Sequence changes in a minibinder against a bacterial RidA family protein

The target is a bacterial RidA family protein with this sequence: MPASPFPHIYNTDQAPKAIGPYSQAAAAGDLLFISGQLPIDPQTGEFASGGIEERSRQCLNNVTAIAQAAETDLSRAVKVNIYLTDMGNFERVNRVYAEYFAGEPPARLAIQVAGLPKNADIEIEAVISL

The starting design is a 92-residue minibinder: VSERARERAKRRRAEQKSPEFQERVRQLRAAAPEIRAALEAKHARGEISDEDFAHDMRIYENAKKQLDNPKILDRIAARHFAQVAEKFLGHQ

Folding the sequences together gives this model.
């Protein structure tokens, strides 16, 4: 079968639906590119309540759900980008992050940005090996 | 499902059938209740706070999910669990 001219697209209802001109994830070769995940609970459509810890977990759970729709997981992550509106939250976010990346963690970026969609305080994207 | 995805699934299934891999996974699964018991015992003795216990339990639980999911189980997932086991049982 000749290669498709389009990347293979992945979707799951276990992560927030794409509500604009993007896919939850697209694969090219053996890499899965997962769209930035806001801390939205896919069942309620609302931000995870509580503090930055709960929202960090929600982002990472959303990334995990999308990875698993492609039959991969965070254990195969190669790059993770963390976007914060307040770097004062970094140590709290980092502690939650460690719960998801045992052993040798992937490459990472963590930066402060001027703003995120829906006025979120955190967004996480990942590139994962298939 | 792409051709590449089918090829990756075939390789994962072949790896999972390896006797060496199956024995490794059996050993890791046998260690899981020891990790849980060690964490619970430290908490009961007051050696870690409620918050630290919840944190460490999430580390264990996330790694166990990888070990228990046949759609993602591979050498990398097994290595992650082994690293978690070493973290919590390493001074036996």
């Amino acid at each position: 079968m000749p290669a498709s001219p389009f990347p293979h697209i992945y979707n799951t209802d276990q992560a927030p639906k794409a509500i604009g001109p993007y896919s939850q994830a697209a694969a090219a070769g053996d890499l899965l590119f997962i769209s930035g995940q806001l801390p939205i609970d896919p069942q309620t459509g609302e931000f995870a309540s509580g503090g930055i810890e709960e929202r960090s977990r929600q982002c990472l759970n959303n990334v995990t759900a999308i990875a698993q729709a492609a039959e991969t997981d965070l254990s195969r992550a190669v790059k993770v980008n963390i976007y914060l509106t307040d770097m004062g939250n970094f140590e709290r976010v980092n502690r939650v992050y460690a719960e998801y990346f045992a052993g040798e963690p992937p490459a990472r970026l963590a930066i402060q940005v001027a703003g995120l969609p829906k006025n979120a305080d955190i967004e996480i994207e990942a590139v994962i090996s298939l | 499902v792409s051709e590449r995805a089918r090829e990756r699934a075939k390789r994962r299934r072949a790896e999972q059938k390896s006797p060496e891999f199956q024995e490794r996974v059996r050993q890791l699964r046998a260690a899981a209740p020891e990790i849980r018991a060690a964490l619970e015992a430290k908490h009961a003795r007051g050696e870690i706070s409620d918050e630290d216990f919840a944190h460490d339990m999430r580390i264990y639980e996330n790694a166990k999910k990888q070990l228990d999911n046949p759609k993602i189980l591979d050498r990398i997932a097994a290595r992650h669990f082994a690293q978690v086991a070493e973290k919590f049982l390493g001074h036996q």

All structures and binding outcomes described here come from computation, not from measurement.

The first mutant carries p.Arg12Lys, p.Asn69Gln and p.Asp74Ser, and it underperforms the starting design in silico by a wide margin. In the starting design, binder Arg12 hydrogen bonds to the backbone of target Glu71, loop residue Asp74 forms a salt bridge with target Arg76, and Asn69 only grazes target Gln68. The mutant cannot be placed reliably on the target. Serine lacks the charge for the salt bridge, and lysine offers fewer hydrogen bond donors than arginine, so either could contribute. The starting design remains the parent sequence.

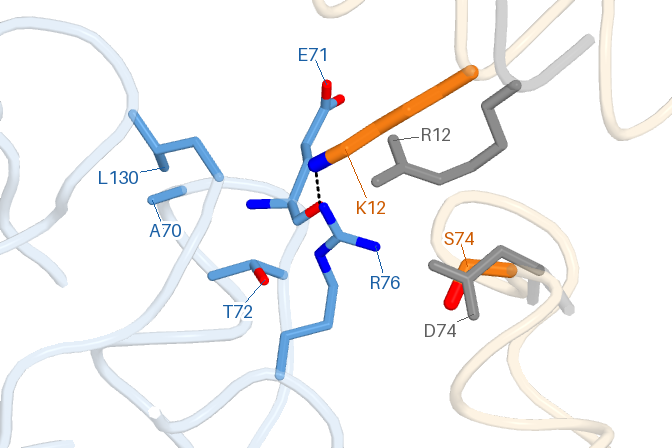
The p.Arg12Lys and p.Asp74Ser substitutions near target Glu71 and Arg76, with old side chains in gray, new ones in orange and target residues in blue. These views use one predicted model apiece and draw its polar contacts as dashes; only those that persist from model to model count as bonds in the text.

With p.Gln66Arg, p.His80Asp and p.Ala85Lys, the binder outperforms the parent sequence in silico. Gln66, in its third helix, hydrogen bonds to Asp73 in a target loop. The longer, positive arginine makes a salt bridge there, lies against target Ser75 and hydrogen bonds to the backbone of target Tyr100. In the fourth helix, Asp80 gives up the histidine's hold on target Ser75 and Ala102, and binder Gln83 leaves target Gly103. Position 85 has no lasting contact in either form. Arg66 is the likeliest source of the gain, though it is not tested alone. All three substitutions are carried forward.

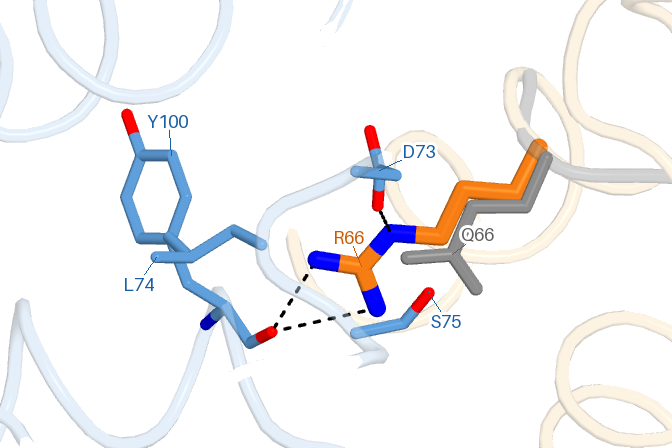
The p.Gln66Arg substitution with target Asp73, Ser75 and Tyr100.

The next mutant combines p.Arg58Tyr, p.Arg66Met and p.Asp74Glu. In silico it greatly underperforms the parent sequence. Binder Arg58, in the third helix, normally rests against target Arg57 and Glu99, forming a salt bridge with the glutamate despite the like charge nearby. Tyrosine cannot make that bridge, and methionine at 66 cannot make the one to target Asp73. Glu74 keeps its charge but is longer. No dependable complex emerges, plausibly because both acidic target residues lose their partners.

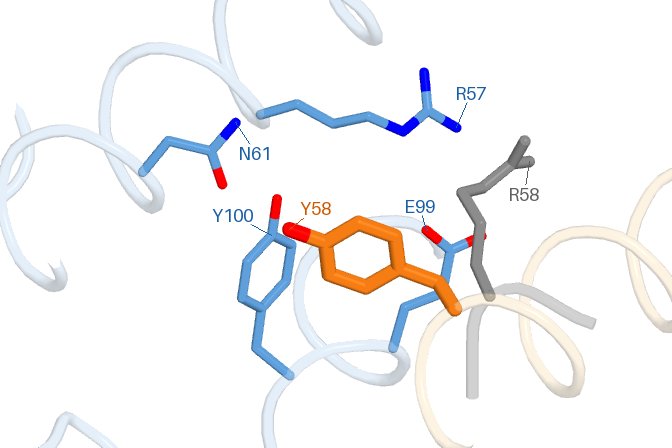
The p.Arg58Tyr substitution, overlaid on the parent's pose, near target Arg57 and Glu99.

Pairing p.Arg58Gln with p.Asn62Gly also gives a mutant that underperforms badly in silico. Both binder positions face target Glu99, with Arg58 pairing with its side chain and Asn62 hydrogen bonding to its backbone. Glutamine is neutral, while glycine has no side chain and tends to destabilize helices. The binding mode becomes uncertain, which suggests that the grip on this target helix matters.

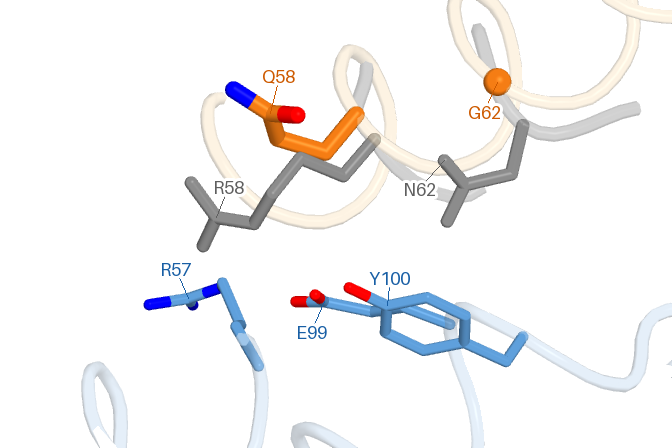
The p.Arg58Gln and p.Asn62Gly substitutions, overlaid on the parent's pose, near target Arg57, Glu99 and Tyr100.

A mutant with p.Asn62Ile and p.Ile76Thr outperforms the parent sequence in silico. Binder Ile62 exchanges the asparagine's hydrogen bond for packing against target Glu99 and Tyr100. An aromatic ring and the methylene groups of a glutamate are reasonable partners for a hydrophobic side chain. In the binder's fourth helix, the smaller, more polar Thr76 rests on target Ser75 and Arg76 just as isoleucine does. The contacts point toward position 62, without excluding a contribution from threonine. This mutant becomes the parent sequence.

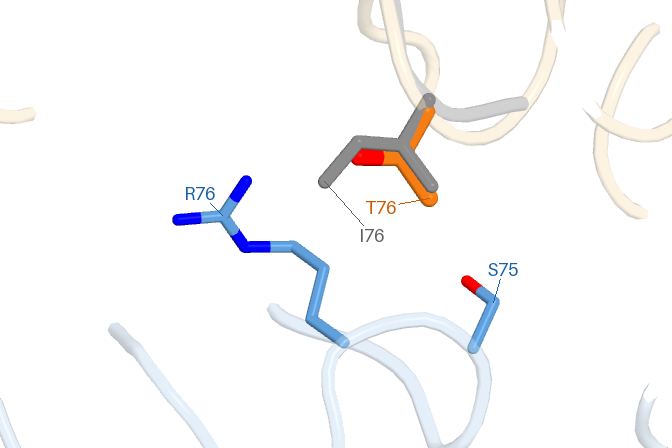
The p.Ile76Thr substitution with target Ser75 and Arg76.

Introducing p.His55Phe and p.Ile62Gly makes the binder underperform sharply in silico. Its His55, in the third helix, lies against target Arg95 and Glu99 and hydrogen bonds to the latter. Phenylalanine keeps the packing and reaches target Ala98, but cannot form that bond. Gly62 makes no sustained contact. Other binder residues loosen too: Ile59 leaves target Glu99, Arg66 loses its bond to target Tyr100, and Ile72 leaves target Glu71. The damage thus appears to spread beyond the substituted positions.

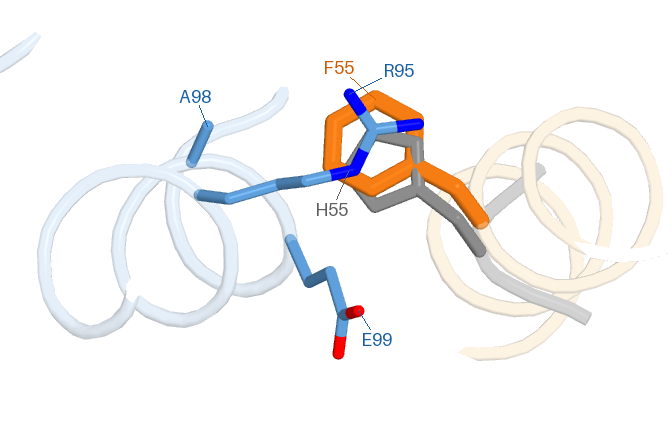
The p.His55Phe substitution with target Arg95, Ala98 and Glu99.

The combination of p.Arg4Tyr and p.His55Trp underperforms the parent sequence in silico, again by a large amount. Tyr4, in the binder's first helix, touches target Gly29 and Asp30 but cannot reproduce arginine's salt bridge to Asp30. Binder Trp55 preserves the histidine's packing and its hydrogen bond to target Glu99, and adds a bond to the backbone of target Arg95. The lost charge pair or the bulk of tryptophan may be responsible, but the contacts do not readily explain so large a drop.

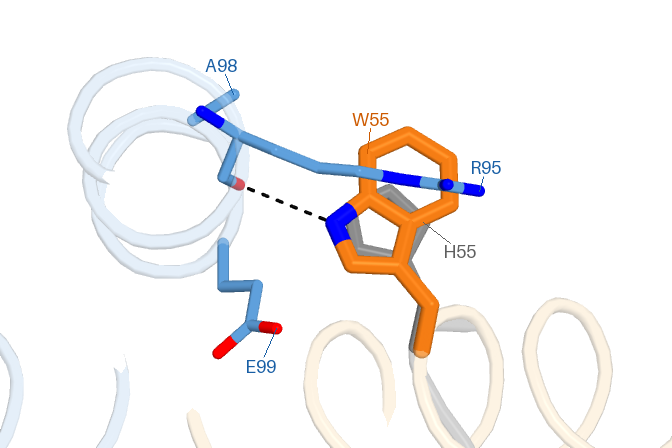
The p.His55Trp substitution with target Arg95, Ala98 and Glu99.

When p.Glu7Arg accompanies p.Ile62Gly, the mutant heavily underperforms in silico. Binder position 7 has no persistent contact before or after, whereas Gly62 again forfeits the packing on target Glu99 and Tyr100. As before, binder Arg66 loses its bond to target Tyr100 and Ile72 leaves target Glu71. Binder Thr76 also slips off target Arg76, although Asp80 now touches target Gly103. The recurring pattern suggests that Ile62 helps seat the surrounding interface.

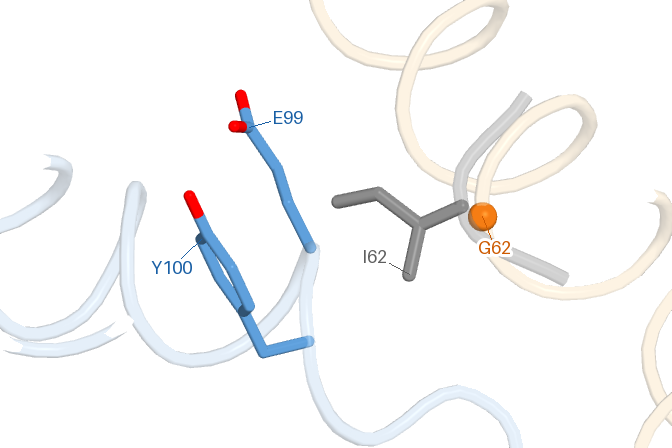
The p.Ile62Gly substitution with target Glu99 and Tyr100.

Another mutant carries p.Arg58Trp, p.Asn69Val and p.Arg79Ile, and in silico it underperforms the parent sequence severely. On the binder, Arg58 pairs with target Glu99, Arg79 pairs with target Glu104, and Asn69 is only marginally in contact. All three become nonpolar, and no convincing bound arrangement is found. Removing the positive partners of these glutamates is a plausible cause.

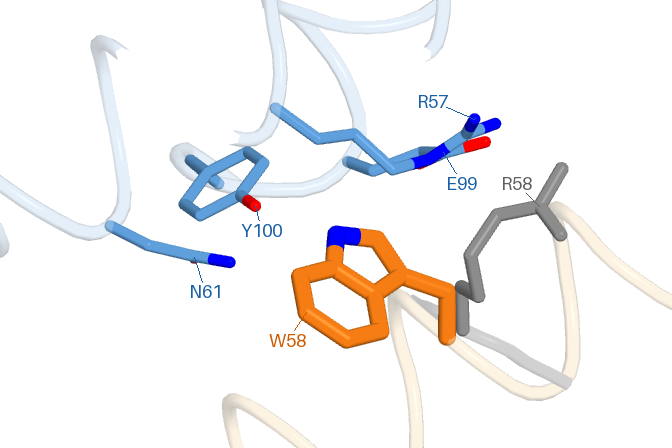
The p.Arg58Trp substitution, overlaid on the parent's pose, near target Arg57, Glu99 and Tyr100.

With p.Glu51Trp and p.Ile62Arg, the design underperforms in silico by a wide margin. Binder Trp51 leans on target Arg95, which the glutamate hardly reaches. Binder Arg62 touches and hydrogen bonds to target Tyr100, but loses isoleucine's packing on target Glu99. Nearby, binder His55 lifts off target Arg95, and Arg66 trades its packing on target Ser75 and its bond to target Tyr100 for a hydrogen bond to Ser75. The larger side chains seem to gain contacts at their neighbors' expense.

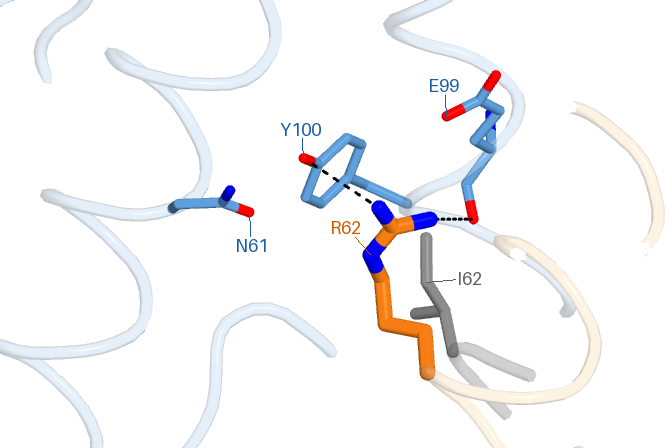
The p.Ile62Arg substitution with target Asn61, Glu99 and Tyr100.

The mutant bearing p.Glu15Leu, p.Ser18Thr and p.Glu86Gln outperforms the parent sequence in silico. These positions lie in the binder's first helix, the following loop and the fourth helix, and none holds a contact with the target before or after. The only gain is that binder Arg12 now lies against target Glu71. Removing two negative charges might suit this acidic target surface, or the first helix might settle differently, but the contacts leave the cause open. All three substitutions join the parent sequence.

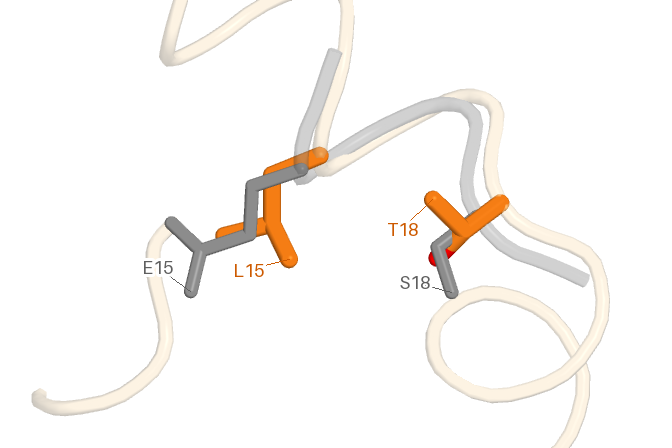
The p.Glu15Leu and p.Ser18Thr substitutions, with no target residue near enough to be drawn.

Together, p.His55Phe, p.Arg58Gln and p.Ile72Lys yield a mutant that strongly underperforms in silico. The first two remove the binder's hydrogen bond and salt bridge to target Glu99. The third puts a flexible, charged side chain where the binder's Ile72 sits against the target loop of Glu71, Thr72 and Asp73. Lysine might seem suited to those acids, but the complex cannot be modelled reliably, so its own effect is unknown.

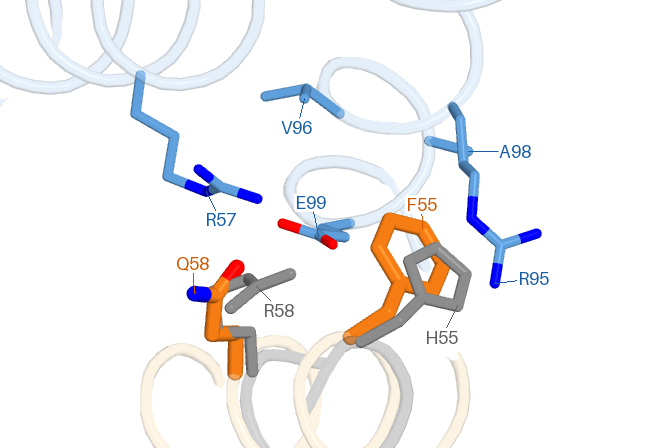
The p.His55Phe and p.Arg58Gln substitutions, overlaid on the parent's pose, near target Arg57, Arg95 and Glu99.

A mutant with p.Asp52Ala, p.His55Lys and p.Arg58Leu likewise underperforms greatly in silico. Along the binder's third helix, alanine removes the charge that pairs with target Arg95, and leucine removes the one that pairs with target Glu99. Binder Lys55 could in principle engage Glu99, yet no trustworthy pose results. A positive charge one turn away evidently does not make up for these combined changes.

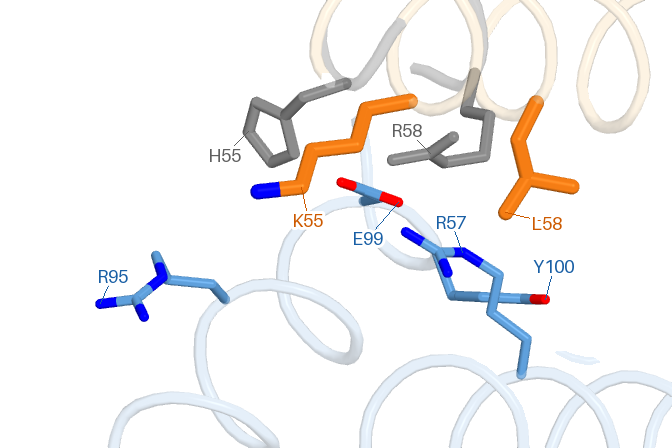
The p.Arg58Leu and p.His55Lys substitutions near target Arg57, Arg95 and Glu99.

Substituting p.Asp52Val, p.His55Asn and p.Ile72Leu leaves the binder underperforming markedly in silico. Its Val52 cannot form a salt bridge with target Arg95, Asn55 offers less packing surface than histidine, and Leu72 changes the shape presented to the target loop around Thr72. The binder's placement is unresolved even with Arg58 intact, so that arginine alone appears insufficient.

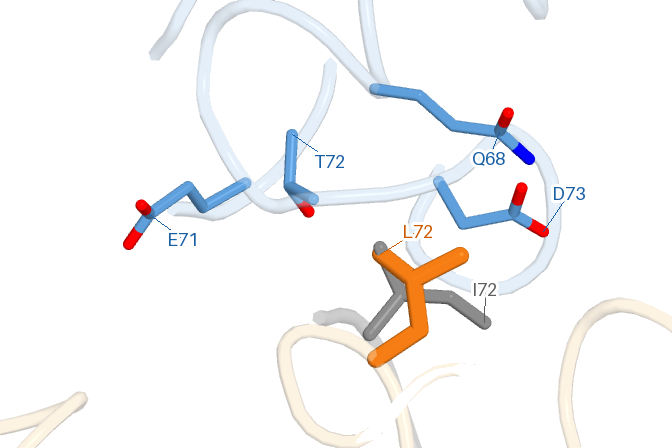
The p.Ile72Leu substitution near target Glu71, Thr72 and Asp73.

The set p.Arg58Leu, p.Lys71Arg and p.Thr76Asp underperforms the parent sequence in silico by a large margin. Binder Lys71 only brushes target Gln68 and Glu71, and arginine keeps its charge. Binder Asp76 brings a negative charge to a position that rests on target Ser75 and Arg76, while Leu58 gives up the bridge to target Glu99. No reliable pose is obtained, as with every other replacement of Arg58, which makes that substitution the main suspect.

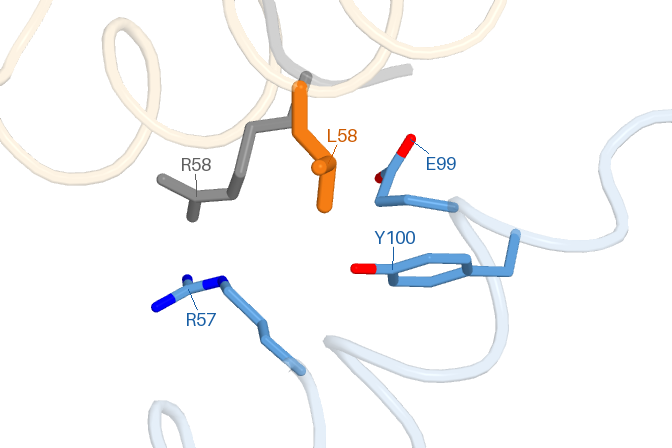
The p.Arg58Leu substitution near target Arg57, Glu99 and Tyr100.

With p.Arg4Glu, p.Arg12Pro and p.Ile59Met, the mutant drastically underperforms in silico. In the parent sequence, Arg4 now only skims target Gly29, Arg12 packs and forms a salt bridge with target Glu71, and Ile59 rests on target Glu99. Proline removes that charge pair and probably disrupts the binder's first helix, while Glu4 may be repelled by target Asp30. The mutant has no well-defined position on the target, so the effect of methionine cannot be judged.

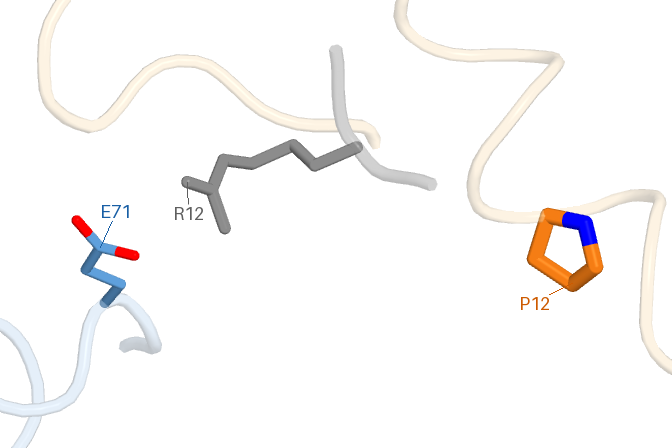
The p.Arg12Pro substitution, overlaid on the parent's pose, near target Glu71.

The best design overall carries p.Glu15Leu, p.Ser18Thr, p.Asn62Ile, p.Gln66Arg, p.Ile76Thr, p.His80Asp, p.Ala85Lys and p.Glu86Gln. It far outperforms the starting design in silico, and its interface is predicted with confidence.

Its sequence is: VSERARERAKRRRALQKTPEFQERVRQLRAAAPEIRAALEAKHARGEISDEDFAHDMRIYEIAKKRLDNPKILDRTAARDFAQVKQKFLGHQ

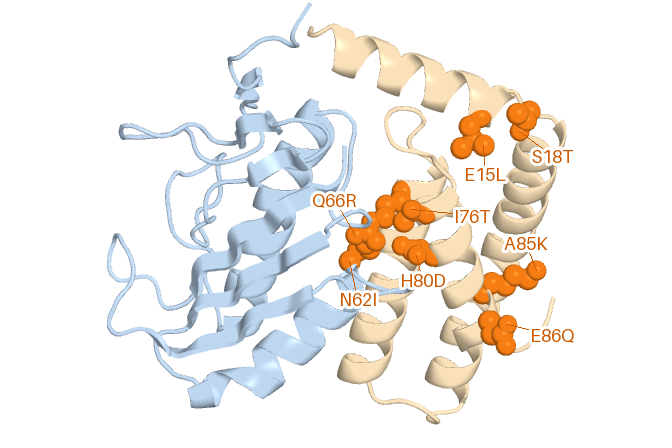
The whole final complex, with the target in pale blue, the binder in pale orange and side chains that differ from the start as orange spheres.

The predictions favor a binder whose third helix grips the target around Arg95, Glu99 and Tyr100. On the binder, this means an acid at 52 for target Arg95, histidine at 55 and arginine at 58 for target Glu99, and medium-sized hydrophobic side chains at 59 and 62, both isoleucine here. Arginine at binder position 66 links target Tyr100 to Asp73 and Ser75 in the adjacent target loop. That loop is also met by the binder's Ile72, by its Asp74 opposite target Arg76, and by a small, neutral Thr76. From the binder's first helix, Arg8 and Arg12 pair with target Asp30 and Glu71.

The predictions disfavor replacing binder Arg58 or His55, putting glycine or arginine at 62, placing proline in the first helix, and removing the charges that pair with the target. Extra contacts from bulky side chains bring no predicted benefit in the combinations tried. Because every mutant carries several substitutions, these preferences are inferences, best supported at binder positions 55, 58 and 62, where the evidence recurs.